Scientist: The target is a WYL domain-containing protein from Brevibacillus: MSKQLQRAIARKEQIQIIYLGRTGEATQRIIRPLELAGDRLKAYCLTRKAPRVFAISNILAIQPVVSMRVV

The starting antibody Fv, with its heavy chain (HC) and light chain (LC) each numbered sequentially, is: VH: EVQLVESGGGLVQPGGSLRLSCATSGFTFSSYWMSWVRQAPGKGLVWIGEVGPGGGLTNYTPSLKDQFTISRDNAKNTLYLQMNSLRAEDTAVYYCTRVSYEEDDDLIVWLEYWGQGTLVTVSS VL: DIQMTQSPSSLSASVGDRVTITCRASQDIWKYLNWYQQKPGKAPKLLIYYADSLQSGVPSRFSGSGSGTDFTFTISSLQPEDIATYYCQQSYSKILTFGQGTKLEIK

Colleague: All structures and binding effects here are computed estimates that would need confirming by experiment.

Scientist: Where does a variant with arginine in place of HC Tyr101 and alanine in place of LC Ser93 stand against the starting baseline?

Colleague: Far behind in predicted binding. Tyr101 lies against target Arg22 and Thr23 and hydrogen-bonds to the Arg22 backbone, while Ser93 only grazes target Arg40. The variant has no reliable placement, but a new positive charge beside Arg22 is a plausible problem.

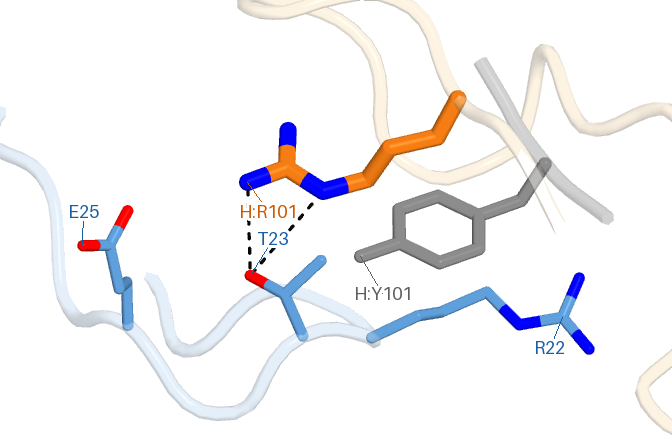
Arginine in place of HC Tyr101 near target Arg22 and Thr23, with the old side chain gray, the new one orange and target residues blue. Only one of the repeated predictions is pictured each time, with dashes for its possible hydrogen bonds; a bond that most other predictions lack is treated as absent in the text.

Scientist: With leucine in place of LC Asp28, histidine in place of LC Tyr32 and arginine in place of LC Tyr92, is binding more or less avid?

Colleague: Much less avid, the prediction suggests, with no clear binding mode. Asp28 forms a salt bridge with target Lys42, both tyrosines rest on target Val53, and Tyr92 also contacts target Arg40. Arginine there may be repelled.

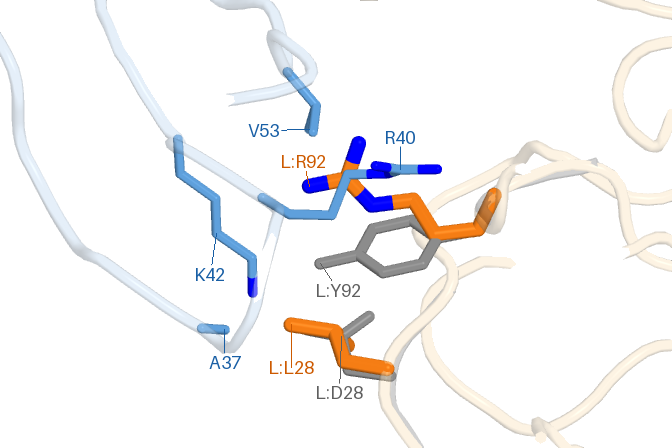
Arginine at LC 92 and leucine at LC 28, overlaid on the baseline pose near target Arg40, Lys42 and Val53.

Scientist: Do threonine in place of HC Asp105, tyrosine in place of HC Val109 and arginine in place of LC Lys94 sacrifice binding strength?

Colleague: Yes, predicted strength falls sharply, and the complex is uncertain. Threonine cannot keep Asp105's salt bridge with target Arg52, and tyrosine may crowd target Arg22, which Val109 touches. Lys94's hydrogen bonds to target Ser57 and Asn58 are also at stake.

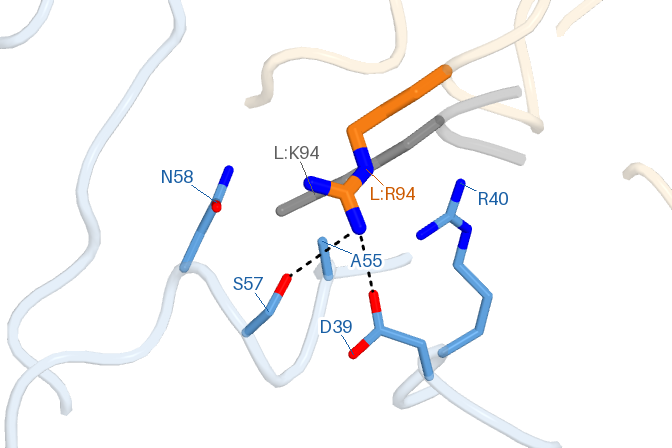
Arginine in place of LC Lys94 near target Ser57 and Asn58.

Scientist: Is complex formation favoured or disfavoured by tryptophan in place of LC Asp28 and glycine in place of LC Ser93?

Colleague: Favoured in the prediction, so this becomes the baseline. Trp28 trades the salt bridge for packing against target Lys42 and Val53, while Gly93, like serine, hardly reaches target Arg40. LC Trp30 loses contact with Val53, and LC Lys94 its bond to target Ser57. A broad ring covering valine and lysine's hydrocarbon stem may outweigh those losses, though glycine could contribute.

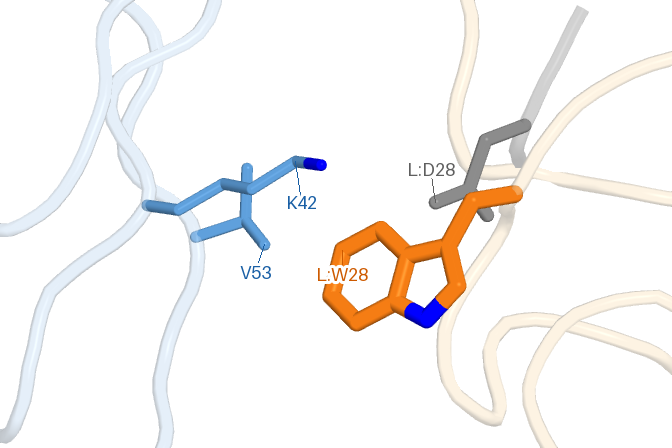
Tryptophan in place of LC Asp28 beside target Lys42 and Val53.

Scientist: How does tryptophan in place of HC Asp104, with leucines in place of HC Asp106 and HC Val109, stack up?

Colleague: Far behind the baseline as modelled, with no settled pose. Asp104 pairs with target Arg48, and Val109 touches target Arg22. Asp106 hydrogen-bonds to target Tyr19 and the Arg22 backbone and forms a salt bridge with target Arg52. Leucine's side chain can do none of that, making it a likely culprit.

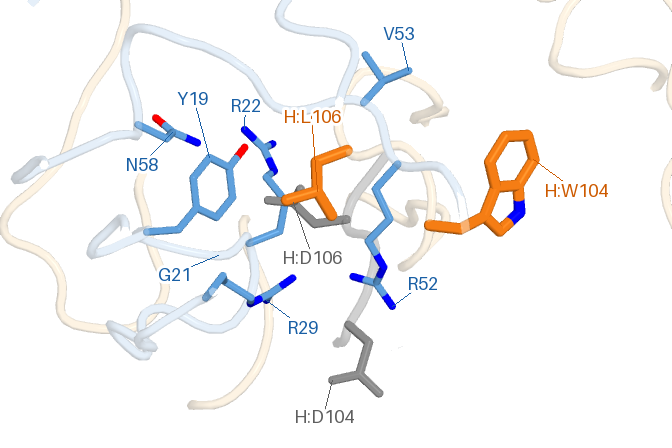
Leucine at HC 106 and tryptophan at HC 104 near target Tyr19, Arg22, Arg29 and Arg52.

Scientist: Where do histidine in place of HC Glu50, aspartate in place of HC Leu107 and tryptophan in place of LC Gly93 leave us?

Colleague: Far below the baseline in computed binding, without a trustworthy pose. Glu50's salt bridge to target Arg22 is given up, and a charge replaces the leucine lying against target Arg40 and Val53. Tryptophan may also be too bulky for glycine's spot.

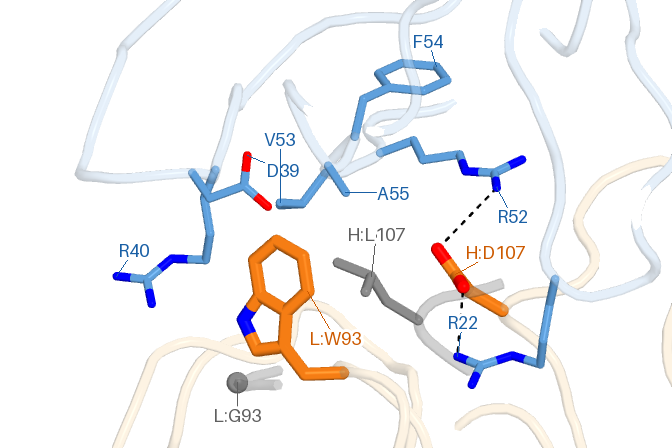
Aspartate at HC 107 and tryptophan at LC 93 near target Arg40 and Val53.

Scientist: After tryptophan in place of HC Glu103, glutamate in place of HC Asp105 and glutamine in place of HC Asp106, is binding more or less avid?

Colleague: Far less avid, by prediction, and the docking is unresolved. Glu103 rests on target Thr23, while both aspartates pair with target Arg52. Lengthening both and neutralising one may upset that arrangement.

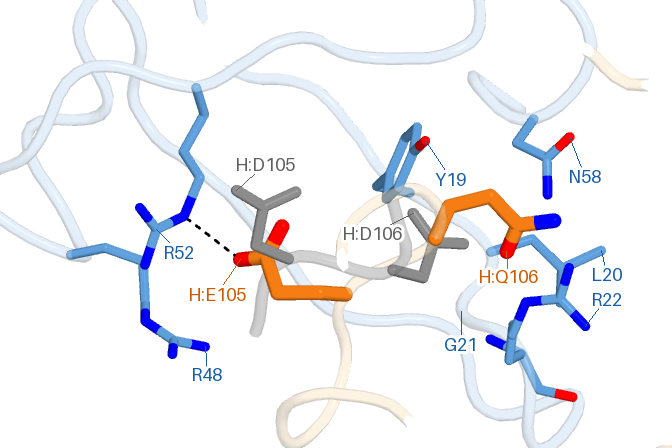
Glutamine at HC 106 and glutamate at HC 105 near target Tyr19, Arg22 and Arg52.

Scientist: Do glutamate in place of HC Leu107 and phenylalanine in place of LC Tyr92 cost binding strength?

Colleague: Yes, a large loss is predicted, with no dependable pose. Both original residues contact target Arg40 and Val53. Phenylalanine keeps the ring and could keep Tyr92's backbone hydrogen bond to Arg40, so I suspect the glutamate: even near arginine, this spot may need a nonpolar side chain.

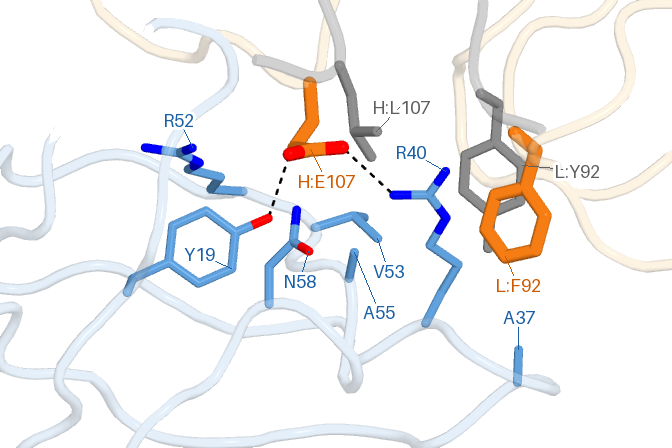
Glutamate at HC 107 and phenylalanine at LC 92 near target Arg40 and Val53.

Scientist: Do isoleucine in place of HC Leu107, leucine in place of LC Tyr32 and asparagine in place of LC Tyr92 favour the complex?

Colleague: They strongly disfavour it in the model, which finds no convincing arrangement. All three originals touch target Val53, and in this baseline Tyr32 also hydrogen-bonds to its backbone. Removing two rings and reshaping the leucine probably spoils that fit.

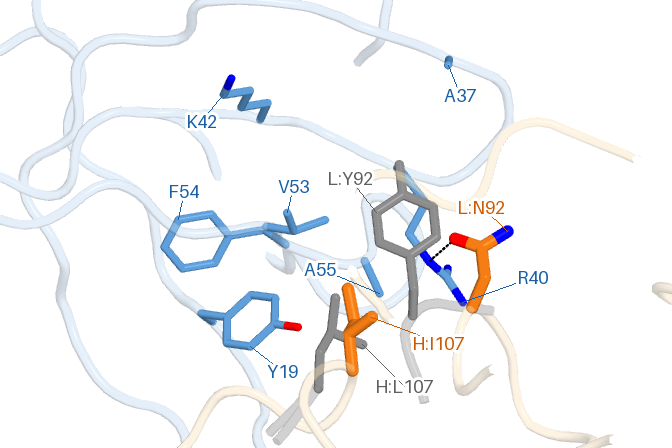
Isoleucine at HC 107 and asparagine at LC 92 near target Arg40 and Val53.

Scientist: How do tyrosine in place of HC Asp106 and aspartate in place of HC Val109 compare with the baseline?

Colleague: Predicted binding is far worse, and the pose is in doubt. A bulky neutral ring replaces Asp106's link to target Arg52. An acid at 109, where valine touches target Arg22, apparently does not compensate.

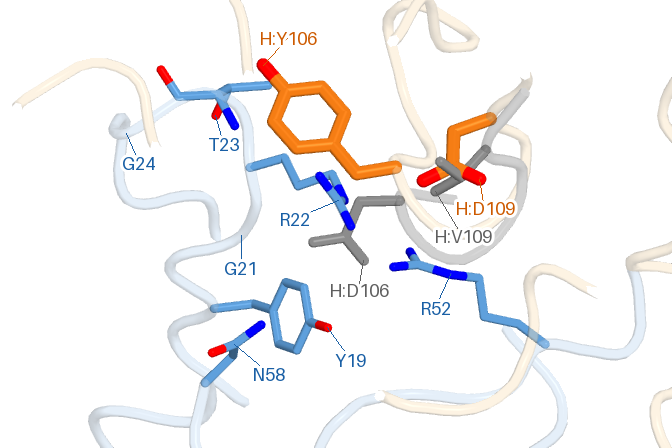
Tyrosine at HC 106 and aspartate at HC 109, overlaid on the baseline pose near target Tyr19, Arg22 and Arg52.

Scientist: Where does the variant with glutamate in place of HC Asp106 and serine in place of LC Tyr32 stand?

Colleague: Far behind, computationally, with no firm placement. Glutamate keeps the charge, but its extra carbon may misalign the bonds to target Tyr19, Arg22 and Arg52. Serine removes the ring against target Val53, so either mutation could be responsible.

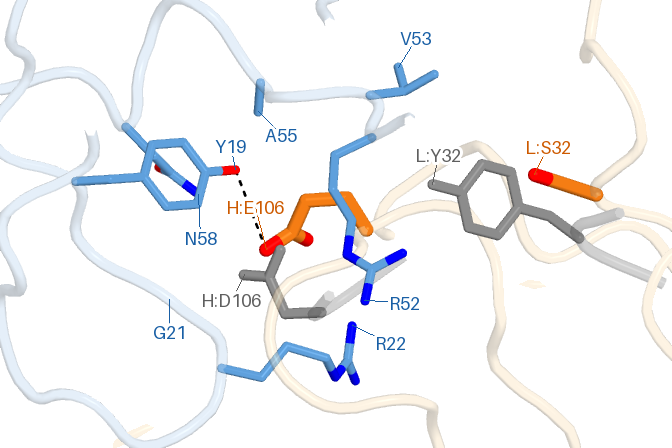
Glutamate at HC 106 and serine at LC 32 near target Tyr19, Arg52 and Val53.

Scientist: With proline in place of HC Tyr101 and asparagine in place of LC Tyr32, is binding more or less avid?

Colleague: Expected avidity is much lower, and the binding mode is unclear. Proline may distort the CDR-H3 loop beside target Arg22 and Thr23, while asparagine is probably too small to replace Tyr32 against target Val53.

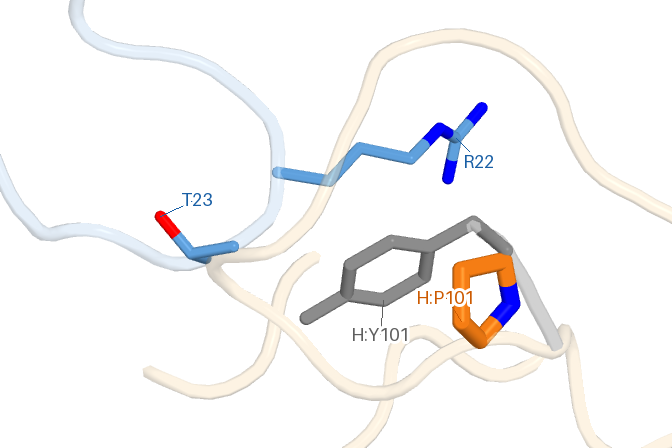
Proline in place of HC Tyr101, overlaid on the baseline pose near target Arg22 and Thr23.

Scientist: Do alanine in place of HC Glu50 and glutamine in place of LC Gly93 sacrifice strength?

Colleague: Yes, heavily in the prediction, which yields no credible pose. Alanine cannot pair with target Arg22 as Glu50 does. Gly93 has so little target contact that the contacts say little about glutamine's effect.

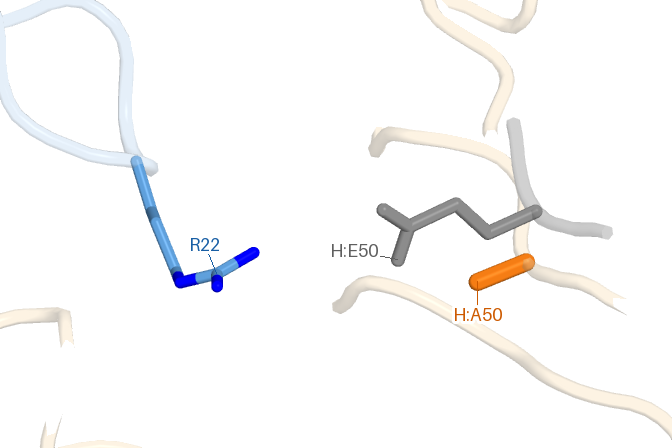
Alanine in place of HC Glu50 near target Arg22.

Scientist: Is complex formation favoured by asparagines in place of HC Val109 and LC Tyr32?

Colleague: It is predicted to be strongly disfavoured, with the geometry undetermined. Polar amides replace valine against target Arg22 and tyrosine against target Val53, plausibly weakening two packing sites at once.

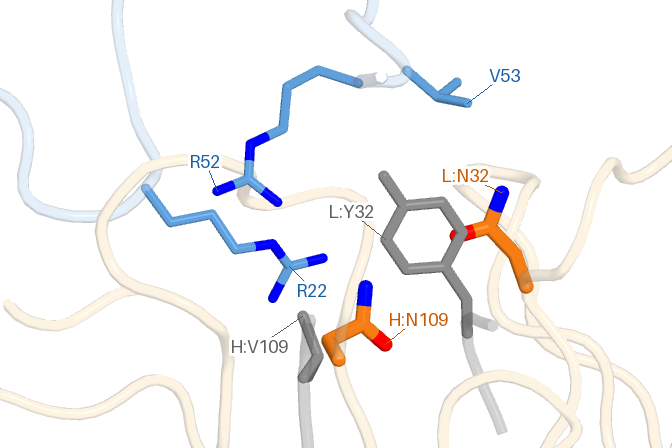
Asparagines at LC 32 and HC 109 near target Arg22 and Val53.

Scientist: How do valine in place of HC Tyr101 and tryptophan in place of HC Asp104 stack up?

Colleague: Ahead in predicted binding, making this the baseline. Val101 still touches target Arg22 but loses the hydrogen bond, and both it and HC Glu103 lose contact with target Thr23. Trp104 gives up the salt bridge to target Arg48 yet still lies against it, keeping backbone hydrogen bonds to target Arg29 and Arg52.

These mostly lost contacts don't explain the gain, although tryptophan can stack well on arginine. Trp104's earlier poor showing probably owes more to the leucines accompanying it.

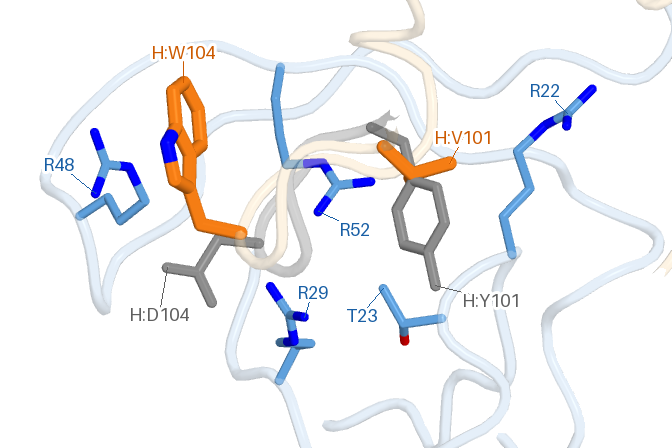
Tryptophan at HC 104 and valine at HC 101 near target Arg22, Arg29, Arg48 and Arg52.

Scientist: Where do arginine in place of HC Leu107 and serine in place of LC Gly93 put the design?

Colleague: Far behind the baseline as predicted, with no stable placement emerging. Serine merely restores the starting residue, so arginine is the likelier cause, bringing positive charge to where leucine meets target Arg40 and Val53.

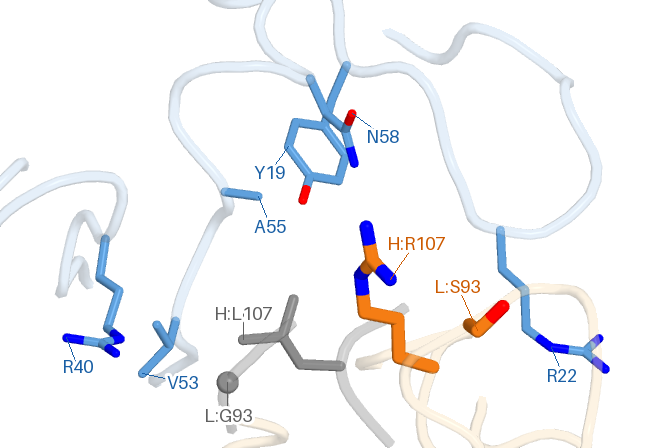
Arginine at HC 107 and serine at LC 93 near target Arg40 and Val53.

Scientist: After tyrosine in place of HC Trp33, proline in place of HC Val99 and phenylalanine in place of LC Trp30, is binding more or less avid?

Colleague: More avid, the model suggests, so all three are kept. Tyr33 stays against target Arg22 but loses tryptophan's hydrogen bond to its backbone. Pro99, like valine, only brushes Arg22, and Phe30 maintains the contact with target Pro51. Smaller rings or a stiffer loop might help, but the contacts show no clear reason.

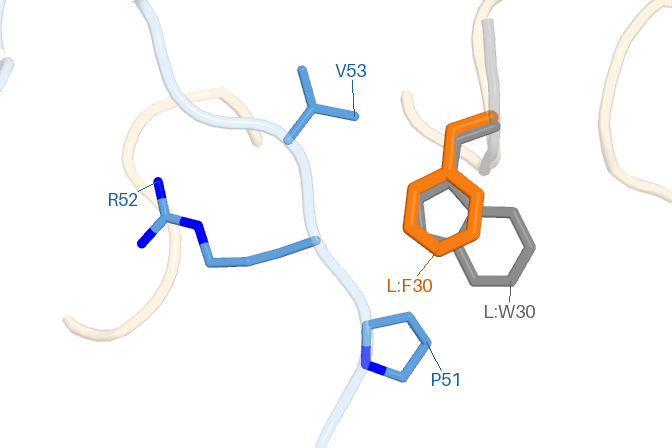
Phenylalanine in place of LC Trp30 near target Pro51, Arg52 and Val53.

Scientist: Which design is best overall?

Colleague: That one, with a confidently modelled interface and far better predicted binding than the start. It carries HC Tyr33, Pro99, Val101 and Trp104, and LC Trp28, Phe30 and Gly93: VH: EVQLVESGGGLVQPGGSLRLSCATSGFTFSSYYMSWVRQAPGKGLVWIGEVGPGGGLTNYTPSLKDQFTISRDNAKNTLYLQMNSLRAEDTAVYYCTRPSVEEWDDLIVWLEYWGQGTLVTVSS VL: DIQMTQSPSSLSASVGDRVTITCRASQWIFKYLNWYQQKPGKAPKLLIYYADSLQSGVPSRFSGSGSGTDFTFTISSLQPEDIATYYCQQSYGKILTFGQGTKLEIK

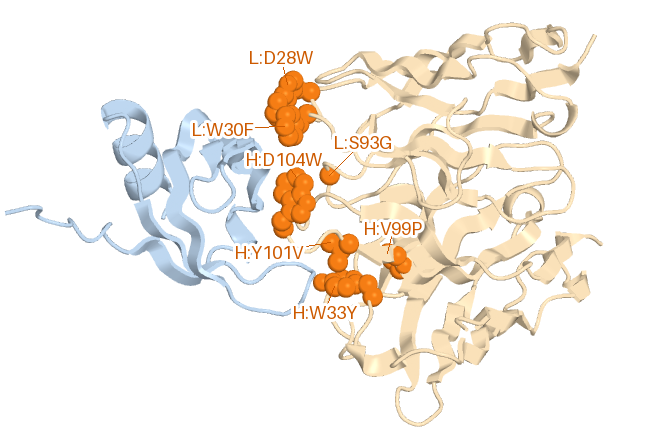
The final complex, with the target pale blue, the binder pale orange and side chains differing from the start as orange spheres.

Scientist: What does this target want from a binder?

Colleague: The predictions favour well-placed acids and close packing on its arginine-rich face. HC Glu50 pairs with target Arg22, which HC Tyr33, Val101 and Val109 surround. HC Asp105 and Asp106 pair with target Arg52, and Asp106 also hydrogen-bonds to target Tyr19, Asn58 and the Arg22 backbone.

Around target Val53, they favour nonpolar and aromatic side chains: HC Leu107 and LC Trp28, Tyr32 and Tyr92, with LC Phe30 on nearby target Pro51. Not every basic residue needs an acid, since tryptophans serve against target Lys42 and Arg48.

They argue against adding arginine near the target's arginines, putting either charge at HC 107, replacing HC Glu50 or Asp106, shrinking LC Tyr32, or enlarging LC Gly93. Every variant combines mutations, so each preference for a single position remains an inference.